Redesigning a minibinder against an Lrp family regulator

Our target was a DNA-binding Lrp family transcriptional regulator from Pseudomonadota.

Its sequence was: MEETGVIQGYTATLDRRQVGLGVLAFIRVKIDSHSEAEAEKFSHDVLKLSEVVACYSIAGDADFLLQVVAADLDSYADFAMAVVRRLPRIKEMQTTFVLKEIKAFKGFPLDVEQR

The starting binder was: DTILRRFKRQLLRLVRRFERFFEELAKDDDDDEPKPFVAELKDFIAKIKGLDDSSSDEDLVAFLQEFFRTLFKFLLRRRDKD

In silico complex, binder last:
């Protein structure tokens, strides 16, 4: 798998609460962008935010979906204020907090029926 | 204690933190813009205090998400004026 580029690296899956990350949230962000360059700047600046563990360009009423972890609600609020200061052209933001992880992401499935 | 009860305590502390922050901002600024937001925060505090151990996760999440929705609207409005 490594020789084919299917495995791009190795990571361990950690229980976020055992390492002190008690808040998991998703932020839907709408930007006021009129060009690809403006959307790319938002995307580039998001990569600098260590609290953002994933970011997706999405369809619908929002442009981006950010997956965010923080130690607690105070830390989440501090991060949210930094987002407003640092990310360009935000028009709207909506947070959805995770109450329970029913099935956590553990990597992409492999086709085990292939031989 | 449940994860819900712990979040209630954290949420109340958080809303009181921002209530105090914007109260001080309103004192140091000729702009009265933070005062309606402070009033909203006081309403949130009263509603959170009305929740008890029988309150659902959905009730707590609704308050939490409404608080951040309101906070973001205010912060983005101030940024756009500057």
């Amino acid at each position: 798998m490594e020789e084919t580029g299917v495995i791009q690296g190795y990571t361990a899956t950690l229980d976020r609460r055992q390492v002190g990350l008690g808040v998991l949230a998703f932020i839907r962000v709408k930007i006021d962008s009129h060009s690809e360059a403006e959307a790319e700047k938002f995307s580039h600046d998001v990569l600098k935010l260590s609290e953002v563990v994933a970011c997706y360009s999405i369809a619908g009423d929002a442009d981006f979906l950010l997956q965010v972890v923080a130690a607690d609600l105070d830390s989440y609020a501090d991060f949210a204020m930094a987002v407003v200061r640092r990310l360009p052209r935000i028009k709207e933001m909506q947070t959805t907090f995770v109450l329970k992880e029913i099935k956590a992401f553990k990597g992409f499935p492999l086709d085990v029926e292939q031989r | 204690d449940t994860i819900l009860r712990r979040f209630k305590r954290q949420l109340l502390r958080l809303v009181r933190r921002f209530e105090r922050f914007f109260e001080e901002l309103a004192k140091d600024d000729d702009d009265d813009e933070p005062k309606p937001f402070v009033a909203e925060l006081k309403d949130f505090i009263a509603k959170i205090k009305g929740l008890d151990d029988s309150s659902s996760d959905e009730d707590l999440v609704a308050f939490l998400q409404e608080f951040f929705r309101t906070l973001f609207k205010f912060l983005l409005r101030r940024r756009d004026k500057d």

All structures and effects on binding described here were computed, and none was tested experimentally.

The first trial made the substitutions Q65->E and L76->I in the binder's third helix. The variant was predicted to engage the target about as strongly as the starting design. Glutamate kept glutamine's hydrogen bond to the backbone of target F97, while isoleucine held on to target V84 but lost I90 and E92. Neither substitution was kept.

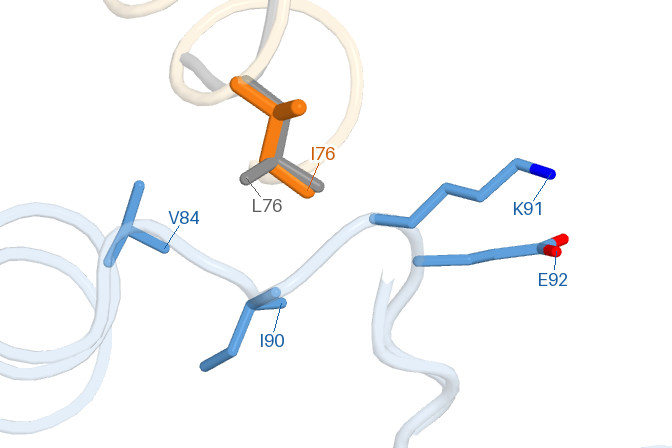
L76->I near target V84, I90, K91 and E92, with the old side chain gray, the new one orange and target residues blue. Dashes in these pictures mark polar contacts in a single prediction; the text follows the consensus of the predictions, so the two can differ.

Trial 2 combined Q10->R in the first helix with F68->L in the third. The variant was expected to bind about as tightly as the starting design, which stayed in place. Arginine lost a hydrogen bond to the backbone of target L73. Leucine still lay against target Y76 and F97, suggesting that this hydrophobic patch did not require an aromatic partner.

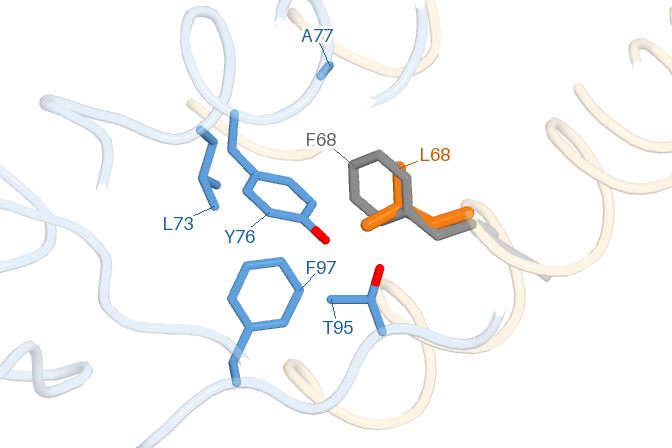
F68->L beside target Y76, A77, T95 and F97.

Trial 3 made L11->A and L14->G in the first helix and F72->Y in the third. This was a weaker predicted binder, and it was dropped. Glycine removed leucine's contact with target A77 and may have loosened the helix. Tyrosine formed hydrogen bonds to target Y76 and T95 but left V84, so new hydrogen bonds were no guarantee of a gain.

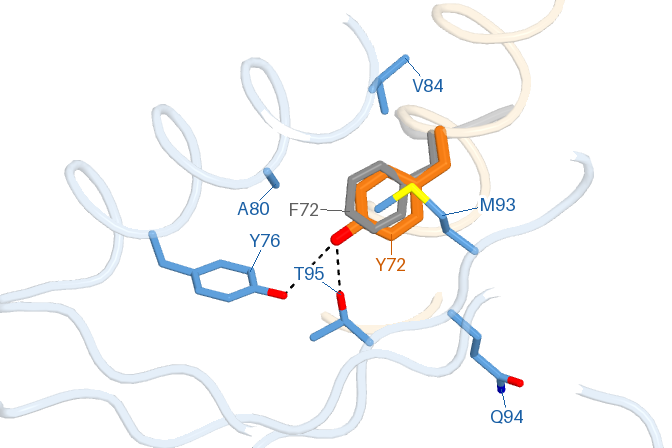
F72->Y among target Y76, A80, V84, M93 and T95.

Trial 4 brought L41->I in the second helix, with F72->T and L76->I in the third. With these, the binder gripped the target better in the model. Position 41 made no lasting contact. Threonine kept target M93 but gave up A80 and V84, isoleucine traded target I90 for K91, and binder R79 gained a hydrogen bond to the backbone of target P88. That bond had also appeared in the first trial, so the contacts did not clearly explain the gain. This became the best design so far.

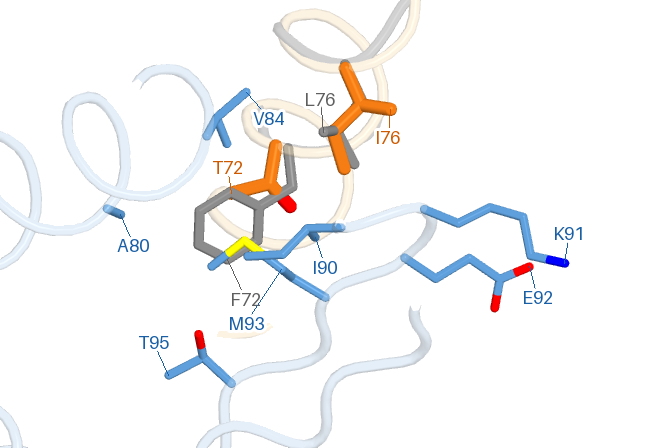
L76->I and F72->T facing target V84, I90, K91, E92 and M93.

Trial 5 added L11->G and V15->L in the first helix, along with Q65->E. The modelled complex strengthened, and all three were carried forward. Position 11 only grazed the target, position 15 had no stable partner, and glutamate preserved the bond to target F97. Elsewhere, binder F7 reached target F97 and binder Q10 reached target D72, while binder L64 drew back. A small resettling of the helices may have helped.

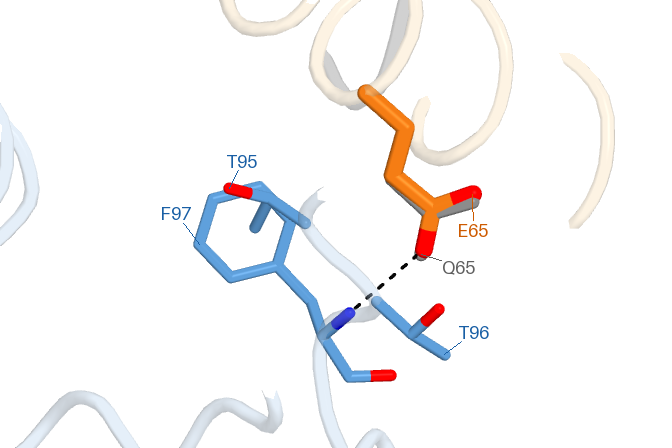
Q65->E alongside target T95, T96 and F97.

Trial 6 made Q10->N, plus V61->Y and E65->M in the third helix. The predicted grip was looser than that of the best design so far. Tyrosine kept valine's partners, but asparagine lost the hydrogen bond to target L73, and methionine lost the one to target F97. That target strand probably preferred a polar partner for its backbone.

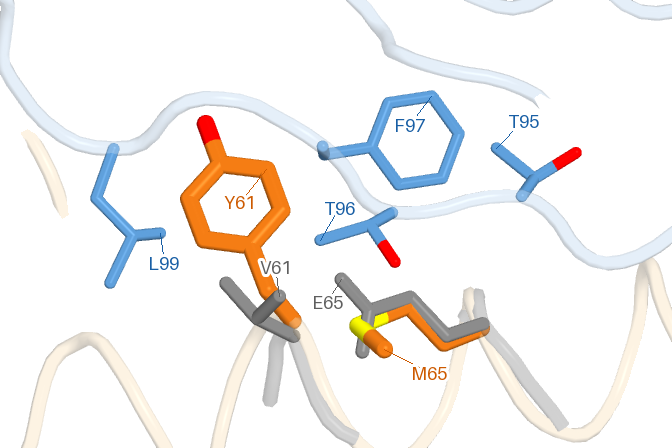
E65->M and V61->Y along target T96, F97 and L99.

Trial 7 combined R13->L in the first helix with L75->Q and R79->A in the third. The variant was computed to engage the target far less strongly. Leucine gave up the salt bridge to target D74, although glutamine stayed against target M81. Alanine could not replace arginine's hydrogen bonds to the backbone of target V84, L87, P88 and I90. Losing either arginine could have been costly.

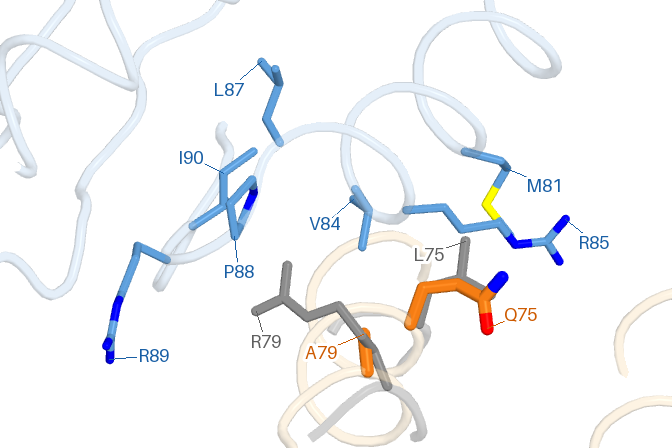
R79->A and L75->Q near target M81, V84, L87, P88 and I90.

Trial 8 made I3->V and R17->K in the first helix, together with F68->Y. The variant was expected to bind far more weakly than the best design so far. Position 3 stayed peripheral. Lysine kept the salt bridge to target D74 but lost D78, which arginine's broader tip had also reached. Tyrosine bonded to the backbone of target L73, yet its hydroxyl may have crowded the hydrophobic patch.

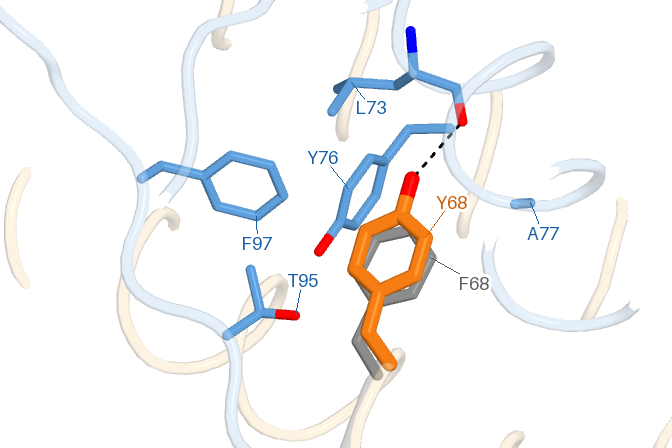
F68->Y beside target L73, Y76, A77 and F97.

Trial 9 introduced R6->M in the first helix, with L64->P and F68->W in the third. The result was a much weaker predicted binder. Methionine removed a positive charge near the target's own R17, and tryptophan kept phenylalanine's partners, but binder E65 lost its hold on target F97. Proline, which lacks a backbone amide hydrogen, may have distorted the helix, and the larger ring may have added strain.

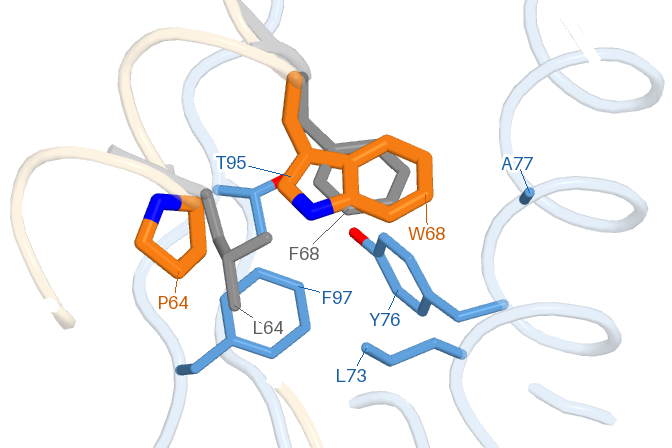
F68->W and L64->P near target L73, Y76, A77 and F97.

Trial 10 paired Q10->S with D57->L, near the start of the third helix. With these, the binder was predicted to grip better, and both were kept. Serine surrendered the contact with target D72 and the bond to target L73. Leucine, however, settled against target L99, which aspartate had only brushed. That hydrophobic match was a plausible source of the gain, though it was never tested alone.

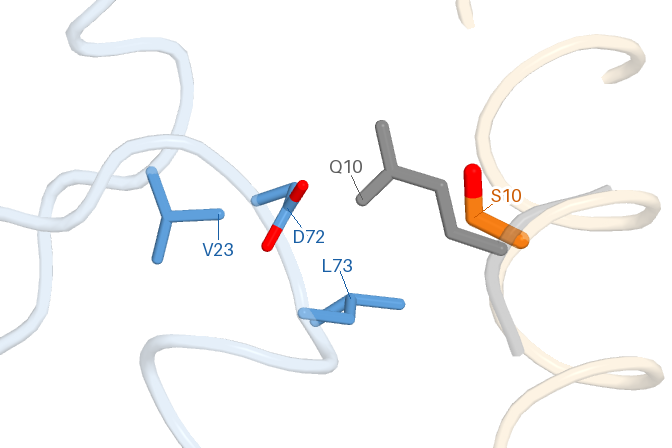
Q10->S near target V23, D72 and L73.

Trial 11 made L25->E in the first helix, with E58->A and V61->A in the third. The modelled complex held about as before, and none was kept. Positions 25 and 58 had little or no contact. Alanine at 61 largely withdrew from target F97 and L99, perhaps offset by binder E65 reaching target T95.

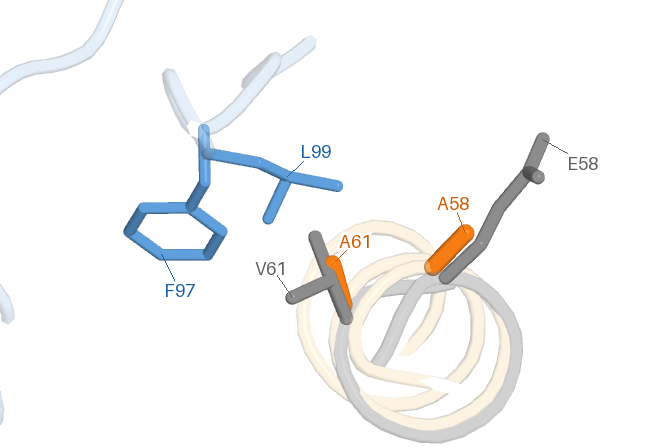
V61->A and E58->A opposite target F97 and L99.

Trial 12 changed neighbours in the third helix, L75->V and I76->R. The computed grip was far looser than that of the best design so far. Valine lost target M81, and arginine left the hydrophobic target residues V84 and I90 while forming a salt bridge with target D32. The binder shifted, and its R17 lost the bridge to target D74. The new charge pair apparently could not repay those losses.

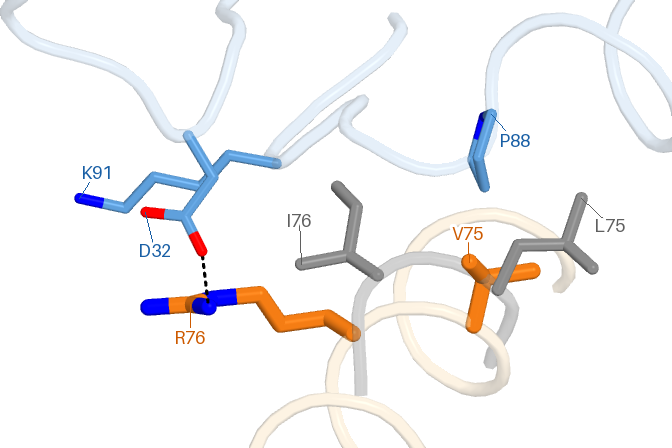
I76->R and L75->V near target D32, P88 and K91, with the old binder laid onto the new pose.

Trial 13 combined F18->P in the first helix with R69->W and D80->N in the third. The variant was predicted to engage the target far less strongly. Tryptophan spread across target E92, M93 and Q94, and position 80 had little contact to lose. Proline abandoned target A77 and M81 and may have disrupted its helix, since the binder moved and its L14 and R17 both lost contacts with target D74.

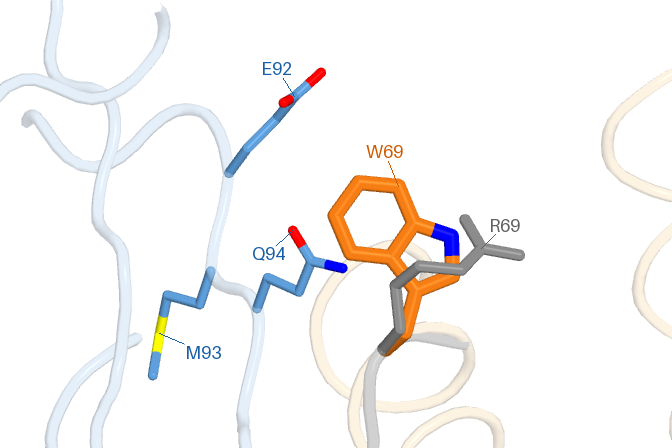
R69->W against target E92, M93 and Q94.

Trial 14 made F18->L, E58->A and F68->M. The variant was expected to bind about as tightly as the best design so far, and was not kept. Leucine retained target M81, position 58 stayed marginal, and methionine covered target Y76, A77 and F97 while adding T95. Nonaromatic hydrophobic side chains seemed adequate replacements for both rings.

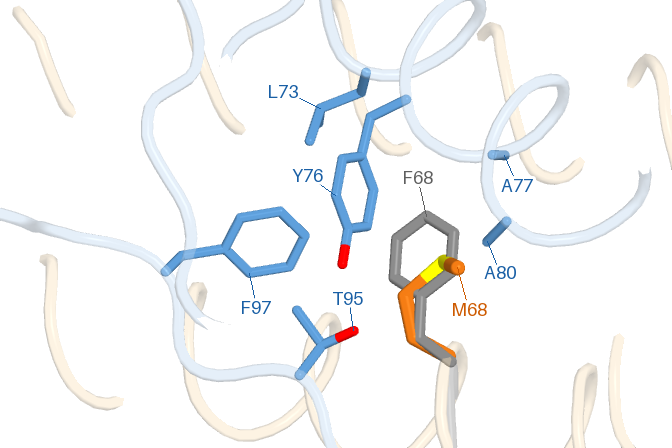
F68->M among target Y76, A77, T95 and F97.

Trial 15 paired S55->H, in a binder loop, with R79->L. This was a far weaker predicted binder. Position 55 had no stable contact before or after, which pointed to the arginine. It had donated hydrogen bonds to backbone carbonyls where a target helix gave way to a loop, and leucine could offer none.

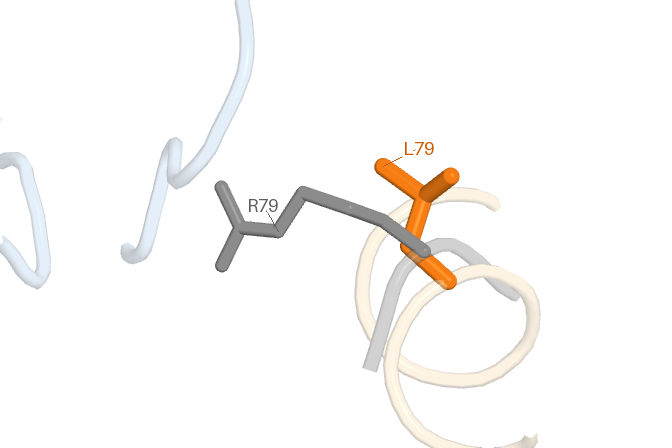
R79->L, with the old binder laid onto the new pose and no target residue close enough to draw.

Trial 16 made F18->L, E65->D and L75->K. The predicted grip was far looser, and the variant could not be placed reliably on the target, so there were no new contacts to interpret. Since F18->L had been tolerated earlier, suspicion fell on aspartate being too short to reach the backbone of target F97, or on lysine's charge beside target M81.

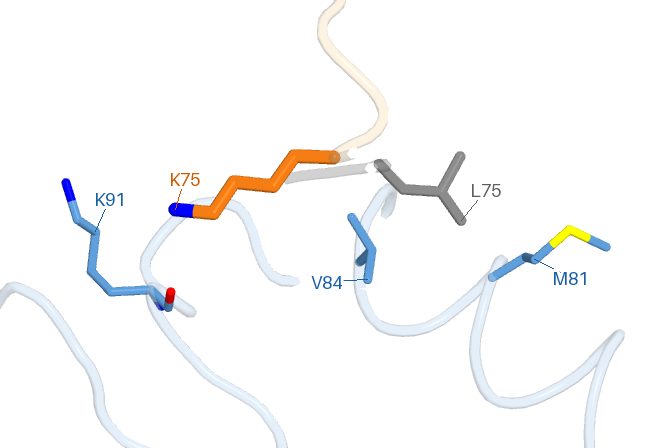
L75->K near target M81, V84 and K91, with the variant laid onto the earlier design's pose.

The overall best was the design from trial 10, predicted to bind far better than the start. It carried Q10->S, L11->G, V15->L, L41->I, D57->L, Q65->E, F72->T and L76->I.

Its sequence was: DTILRRFKRSGLRLLRRFERFFEELAKDDDDDEPKPFVAEIKDFIAKIKGLDDSSSLEDLVAFLEEFFRTLTKFLIRRRDKD

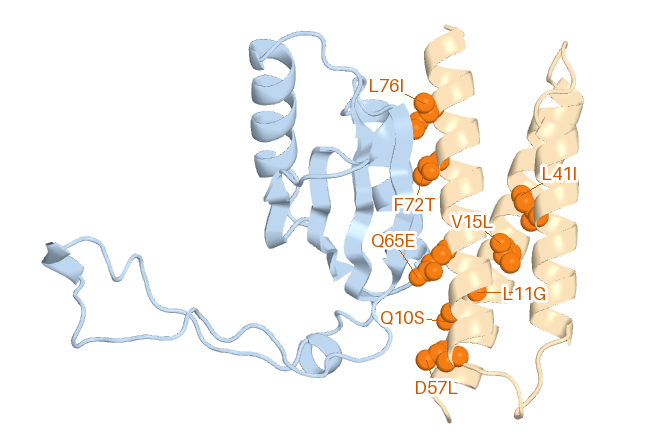
The final complex, with the target pale blue, the binder pale orange and side chains that differ from the start as orange spheres.

So what did this target want? The predictions favored arginine at binder position 79, facing the target backbone from V84 to I90, and arginines at 13 and 17, facing the acidic target patch of D74 and D78. At binder position 65, either glutamate or glutamine reached the backbone of target F97.

Around those polar anchors, they favored hydrophobic binder residues: leucine at 14 near target L73, phenylalanine or leucine at 18 and leucine at 75 against target M81, leucine at 57 against target L99, and isoleucine or leucine at 76 against target V84. Binder position 68 accepted phenylalanine, leucine or methionine against target Y76 and F97, and threonine sufficed at 72.

The predictions argued against prolines in the contacting helices, positive charges at binder positions 75 and 76, rings larger than phenylalanine at 68 and, most clearly, the loss of binder R79. Because substitutions always came in groups, each of these preferences remained an inference.